# Reading a nanobody interface on TipA, edit by edit

A glutamate projects from a helix of TipA, its negative charge right beside a patch of leucine, valine and alanine. This mixed surface is our site on the target, the HTH-type transcriptional activator TipA from Actinomycetes, and the binder is a 117-residue nanobody. All structures and binding outcomes here are computational estimates, and none has been measured.

Target sequence: MENKPMRIGQVAERTELSIKTIRHYDDVGLVTPSERSGGGFRLYTESDVERLLVIRRMKPLGFTLDEMKQLLESLSILADDAADPLSRTTATEFISACHTRAEDSCNHLRKQLAYAEELTAVLAAPISAEFPAQLRP

Starting nanobody: QVQLVESGGGLVQAGDSLRLSCAASGRSVIILTLGWFRQAPGKERERVASIITFSDKTDYADSVKGRFTISRDNAKRTLYLQMNTLKPEDTAVYYCAAKDLSGRWYWGQGTQVTVSS

Folding the sequences together gives this model.
Amino acid sequence: MENKPMRIGQVAERTELSIKTIRHYDDVGLVTPSERSGGGFRLYTESDVERLLVIRRMKPLGFTLDEMKQLLESLSILADDAADPLSRTTATEFISACHTRAEDSCNHLRKQLAYAEELTAVLAAPISAEFPAQLRP
Amino acid sequence: QVQLVESGGGLVQAGDSLRLSCAASGRSVIILTLGWFRQAPGKERERVASIITFSDKTDYADSVKGRFTISRDNAKRTLYLQMNTLKPEDTAVYYCAAKDLSGRWYWGQGTQVTVSS
Repeated sequence: MENKPMRIGQVAERTELSIKTIRHYDDVGLVTPSERSGGGFRLYTESDVERLLVIRRMKPLGFTLDEMKQLLESLSILADDAADPLSRTTATEFISACHTRAEDSCNHLRKQLAYAEELTAVLAAPISAEFPAQLRP
Repeated sequence: QVQLVESGGGLVQAGDSLRLSCAASGRSVIILTLGWFRQAPGKERERVASIITFSDKTDYADSVKGRFTISRDNAKRTLYLQMNTLKPEDTAVYYCAAKDLSGRWYWGQGTQVTVSS
């Protein structure tokens, strides 16, 4: 195992998250660093970074902190060959629901992007440009 | 789809060390487990070592405990197997493997390790 613990600054670079955000996720128990140094500094592992990268993708799609926490737990259950069948079924059902929700959120974001691009095109037109009939209802 | 490519195999003498590398590309799925497997002639493929991606928990076959170490560097998208104190019984084709969320395993092409006595 490449066992090089990372301080929060390196984690921020790896995840493209702010240090404040990473601290916040620790404070609320969403992603807690696996270790602490002798001086009390947060030390993160590769698995901690993997978990943060999942969270980074979920936040823009509107998932709550509790939903993100439950997804990480569900992934851990599915990785565990010894997990009981009921726990695996519950984890699979939750992940399926997350997938549906994420697809819906992606569709919404695509519509918002399209509206933003329409406005951007209108704003690039000359001042004497025609009425914005090109905007979609 | 995950594409896996092993390297680092070769011919060595008993007692020698080798380090295998596995380069991963095209990761479009969630990978739960990374591992090394081996297959000797006439035998079934067996797990040598594995690591759970979200916890760093490792597991080893009894025959390699204390001699082999699995590790990874996700920034380089690379999985490693350090093999120390090699024995003729370790002679096999070694495969890098990844298990996705559905339980499907993806495999590399394999690299030959031959340990002469």

Numbering runs sequentially along each chain, with no antibody scheme. In the starting model, the nanobody's CDR2 lies against that glutamate, target E50, while CDR1 meets target L78 and A79 and CDR3 reaches target D81 and I95. Each variant is compared with the parent sequence, meaning the best design so far. Edits always refer to the nanobody.

## 1. D56I

With D56I, predicted binding is reduced. In the parent sequence, this CDR2 aspartate hydrogen-bonds to target T45 and S47, including the S47 backbone. Isoleucine has no polar side-chain atoms, which probably explains the loss, although the variant cannot be placed reliably on the target.

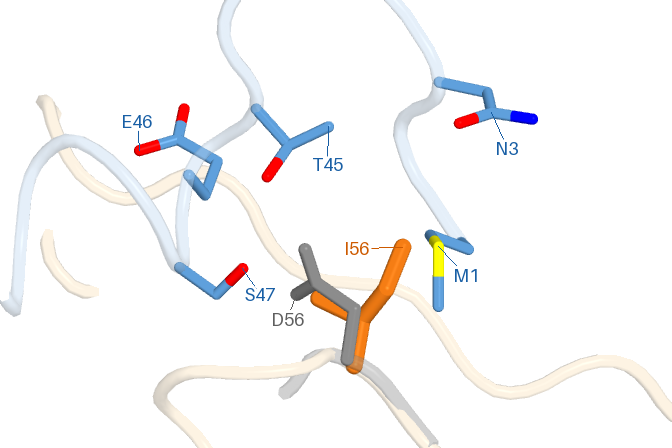
D56I overlaid on the parent's pose near target T45, E46 and S47, with the old side chain gray, the new one orange and target residues blue. In every panel, a dashed line is a polar contact in that particular model; the description keeps to bonds found in a majority of the models.

## 2. S28R

S28R is predicted to be deleterious. The CDR1 serine has no consistent contact with the target, and the arginine variant has no dependable pose, so the contacts leave this result unexplained.

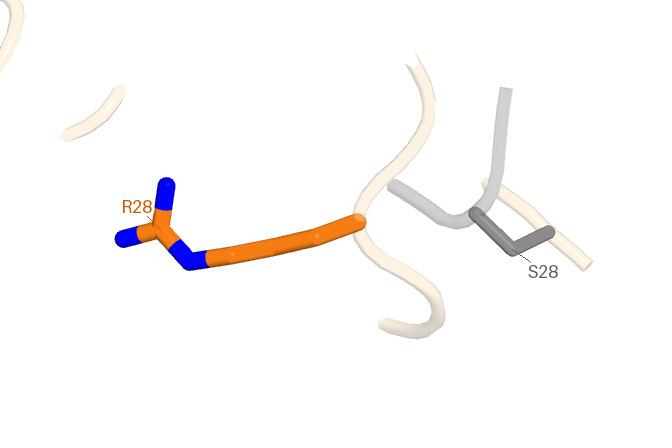
S28R overlaid on the parent's pose, with no target residue near enough to draw.

## 3. T53I/F54L/S55G

The modelled interaction gets weaker with T53I/F54L/S55G. In the parent's CDR2, T53 and S55 only graze the target, but F54 rests against target E50, R51, V54 and L75. A smaller leucine may fill that space less well, and glycine may loosen the loop. The new pose is uncertain, and the three effects cannot be separated.

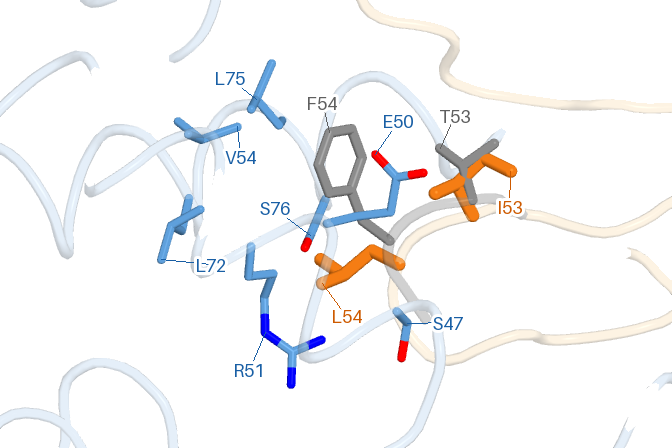
F54L and T53I overlaid on the parent's pose near target S47, E50, R51, V54 and L75.

## 4. I30R

I30R is computed to be unfavorable. I30, in CDR1, lightly brushes target L75. A charged side chain is plausibly a poor neighbor for that leucine, but the model settles on no clear arrangement that would confirm it.

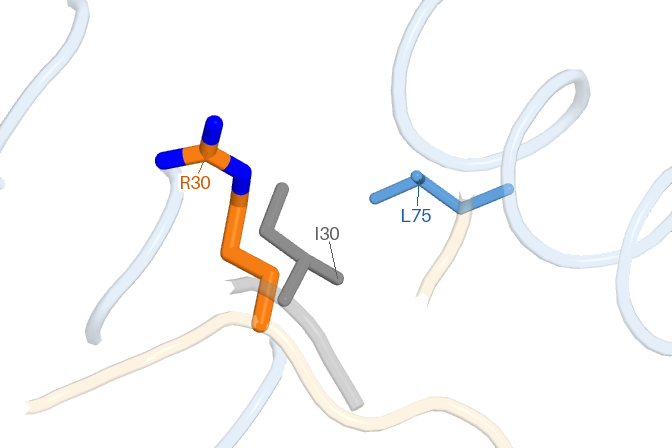
I30R overlaid on the parent's pose beside target L75.

## 5. L32N/F54L/L101I

For L32N/F54L/L101I, predicted binding is reduced. Each CDR has a hydrophobic contact altered: L32 lies against target L78 and A79, F54 spans two helices, and L101 meets target I95. Polar asparagine seems ill suited to the first patch. F54L has now appeared in two weaker variants, though never alone, and without a reliable pose no single edit can be blamed.

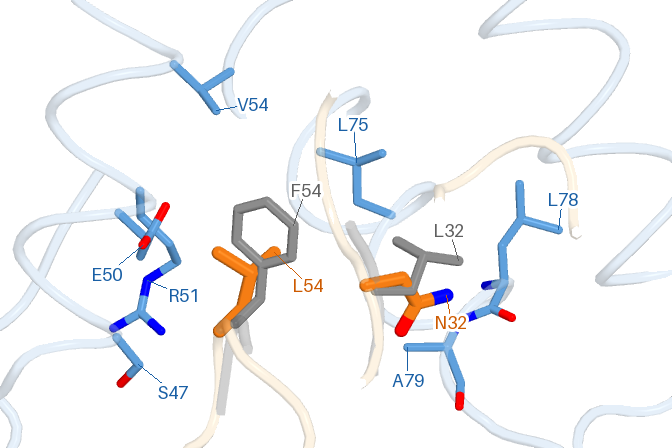
F54L and L32N overlaid on the parent's pose near target E50, R51, V54, L75, L78 and A79.

## 6. T53K

T53K is predicted to be neutral. Where threonine just skims target S47 and E50, lysine lies along E50 and forms a salt bridge with it. Elsewhere, nanobody D73 loses contact with target E2. The new ion pair may only repay the cost of desolvating charges and restraining a flexible side chain. The edit is not kept.

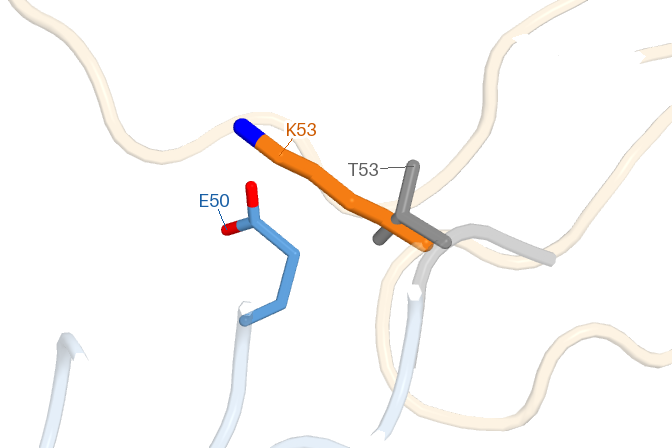
T53K beside target E50.

## 7. G103Q

With G103Q, predicted binding is improved. The CDR3 glycine has no lasting contact, whereas glutamine reaches out to hydrogen-bond with the backbone of target L78. Carbonyls near a helix end often lack partners, so this bond is a plausible source of the gain. Nanobody D73 again loses its contact with target E2, which suggests that contact is dispensable. This variant becomes the parent sequence.

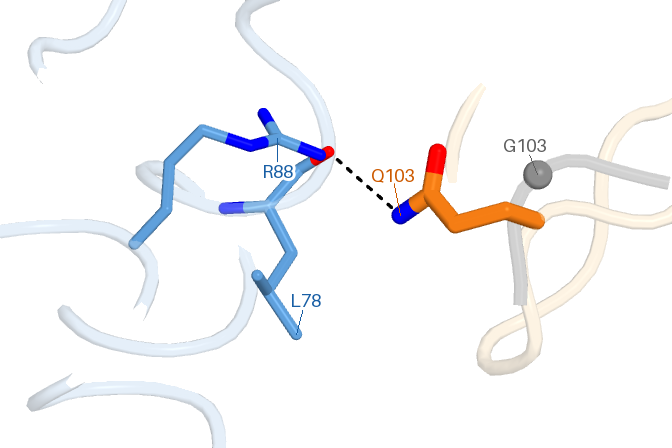
G103Q near target L78 and R88.

## 8. I30Y/S55D/L101P

I30Y/S55D/L101P is computed to be strongly unfavorable. In the parent sequence, I30 brushes target L75, S55 skims target S47 and R51, and L101 meets target I95. Tyrosine adds bulk, aspartate brings negative charge toward a helix bearing target E50, and proline restricts the CDR3 backbone. Any of these could matter, and the pose is too uncertain to say which.

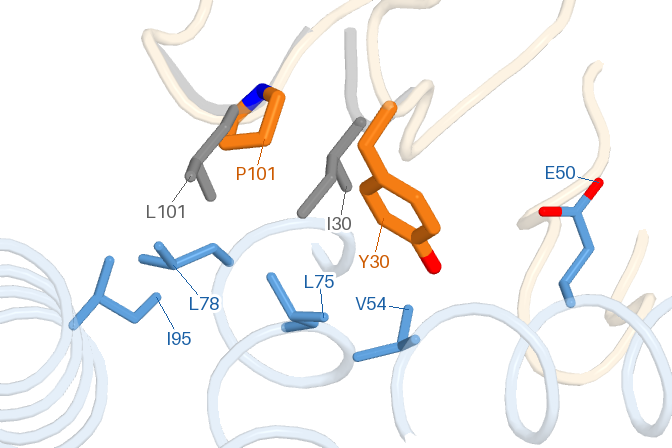
L101P and I30Y overlaid on the parent's pose near target V54, L75, L78 and I95.

## 9. L32F/T33L/F54W

The modelled interaction gets much weaker with L32F/T33L/F54W. The parent's L32 nestles against target L75, L78 and A79, T33 grazes target A79, and F54 already contacts both helices. All three replacements are larger, so crowding is a reasonable guess, though no trustworthy complex emerges.

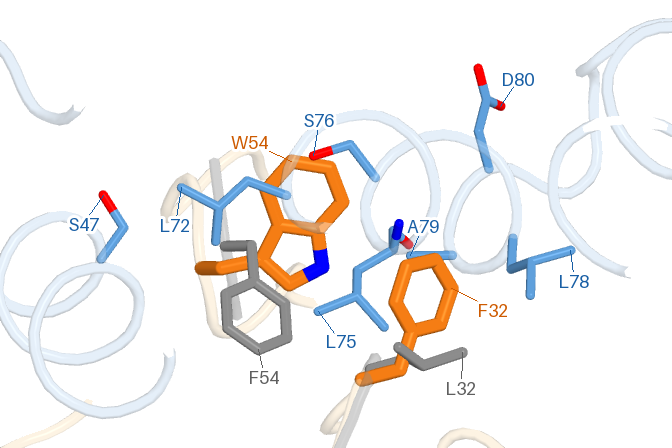
F54W and L32F overlaid on the parent's pose near target L75, S76, L78 and A79.

## 10. L32F

L32F alone is predicted to be strongly deleterious. It too leaves the nanobody without a well-defined pose, and it could account for the previous result without T33L or F54W. Phenylalanine is hydrophobic like leucine, so the likely problem is shape: a rigid ring may not fit against target L75, L78 and A79.

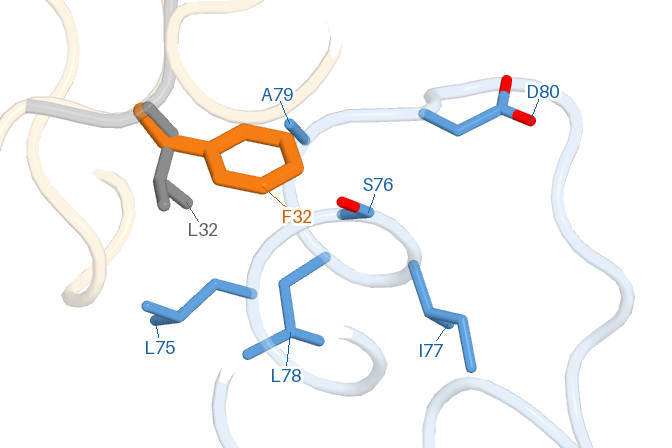
L32F overlaid on the parent's pose near target L75, L78 and A79.

## 11. T53H

With T53H, predicted binding is greatly improved. Histidine replaces threonine's glancing contacts by both resting on target E50 and hydrogen-bonding to it, while nanobody I52 loses contact with target A79. Lysine also reached E50, on an earlier parent, to no benefit. The compact ring may offer a better fit with less flexibility to give up, though the contacts alone do not explain so large a difference. T53H joins the parent sequence.

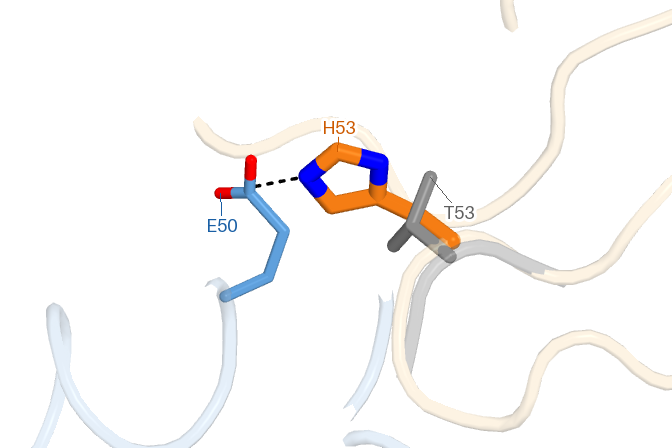
T53H beside target E50.

## 12. I30L/T33K/K99R

I30L/T33K/K99R is computed to be favorable. L30 sits against target L75, which isoleucine only brushed. K33 turns a faint contact with target A79 into a hydrogen bond to its backbone and adds a salt bridge to target D81. R99 keeps lysine's salt bridge to D81 and also bonds to the A79 backbone. Nanobody I52 regains target A79, while L101 loses target I95.

Two positive side chains should suit a helix end followed by an acidic loop, but the credit belongs to the set. All three edits are carried forward.

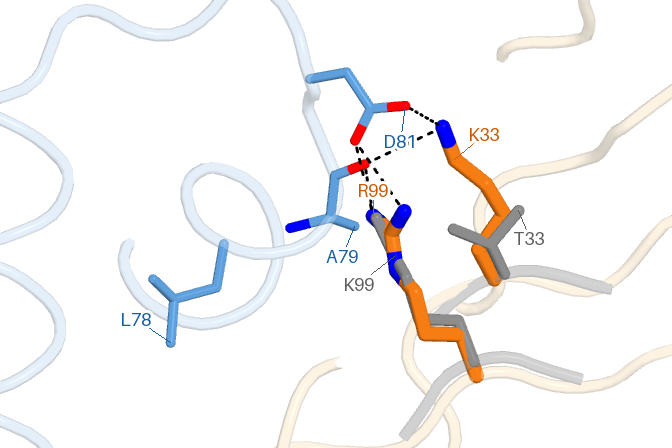
K99R and T33K near target L78, A79 and D81.

## 13. R99A

R99A is predicted to be deleterious. Alanine loses both the salt bridge to target D81 and the hydrogen bond to the A79 backbone. Nanobody L32 also slips off A79, and L101 returns to target I95. K33 apparently cannot stand in for the arginine. This supports a long, positive side chain at 99, without showing that arginine beats lysine.

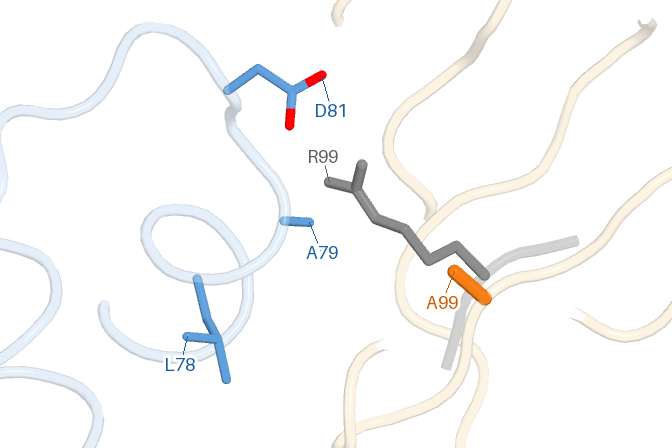
R99A near target L78, A79 and D81.

## 14. L32R

With L32R, the modelled interaction gets much weaker. Although the acidic target residues D80 and D81 are nearby, L32 itself contacts the nonpolar L75, L78 and A79. The variant has no reliable placement. Taken with L32F, this suggests a snug space that accepts neither an aromatic ring nor a long, charged chain.

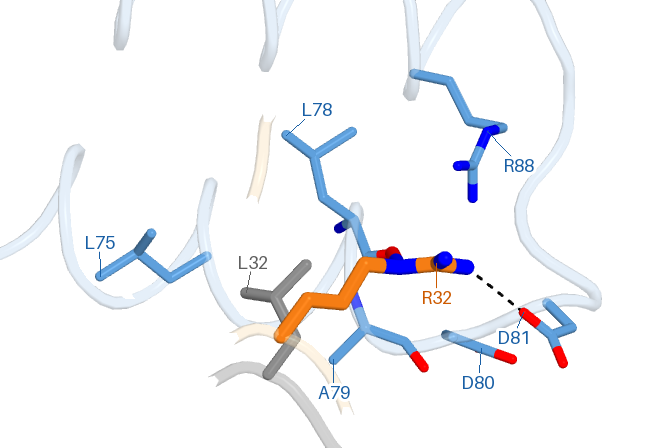
L32R overlaid on the parent's pose near target L75, L78, A79, D80 and D81.

## 15. H53L/S55R/Q103R

For H53L/S55R/Q103R, predicted binding is sharply reduced. Leucine cannot supply histidine's hydrogen bond to target E50. Arginine at 55 adds bulk where serine just grazes target S47, and arginine at 103 replaces the glutamine bonded to the L78 backbone, possibly meeting repulsion from target R88. With the pose unresolved, these remain candidate explanations.

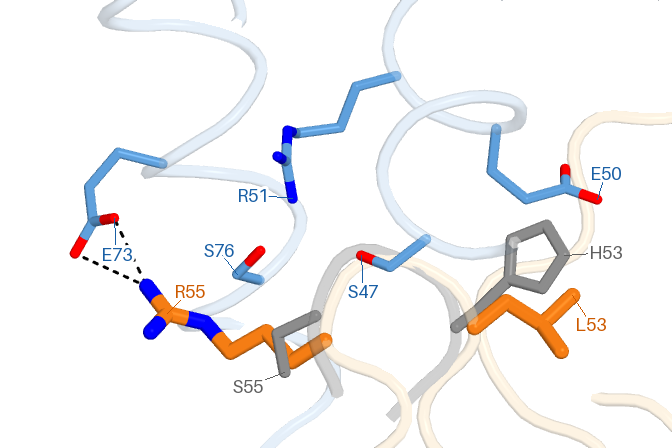
S55R and H53L overlaid on the parent's pose near target S47, E50 and R51.

## 16. H53T/R99K/Q103L

H53T/R99K/Q103L is computed to be highly unfavorable. T53 returns to skimming target S47 and E50. K99 retains the salt bridge to target D81 but loses the A79 backbone, and L103 merely brushes target L78 and R88. Each position thus gives up a hydrogen bond, and the renewed contact between nanobody L101 and target I95 does not compensate. Given variant 11, losing histidine probably contributes, but its share is not isolated.

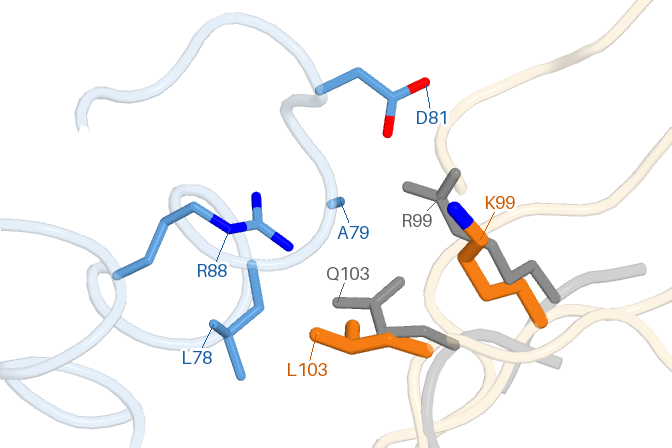
R99K and Q103L near target L78, A79, D81 and R88.

## The resulting design

The best design overall is variant 12, carrying I30L/T33K/T53H/K99R/G103Q. Its predicted binding is greatly improved over the start, and its modelled interface is moderately confident.

Final nanobody: QVQLVESGGGLVQAGDSLRLSCAASGRSVLILKLGWFRQAPGKERERVASIIHFSDKTDYADSVKGRFTISRDNAKRTLYLQMNTLKPEDTAVYYCAARDLSQRWYWGQGTQVTVSS

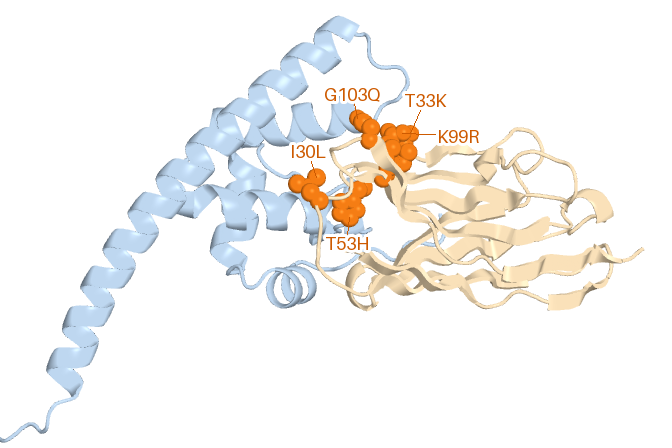
The whole final complex, with TipA pale blue, the nanobody pale orange and side chains that differ from the start as orange spheres.

## What this target wants

The predictions favor a close-fitting hydrophobic center with polar contacts around it. Leucine at nanobody position 32 suits target L75, L78 and A79, with L30 and I52 alongside. F54 spans the two helices, although it was never edited alone.

Around that center, the models favor histidine at nanobody 53 for target E50, aspartate at 56 for target T45 and S47, and glutamine at 103 for the L78 backbone. Target D81 and the A79 backbone are served by positive side chains at 99 and 33, with more direct evidence for 99.

The predictions disfavor phenylalanine or arginine at 32, arginine at 28 or 30, and nonpolar replacements that remove the hydrogen bonds at 56 or 99. An added salt bridge, as with K53, need not improve predicted binding, so consider how a side chain fits as well as its charge.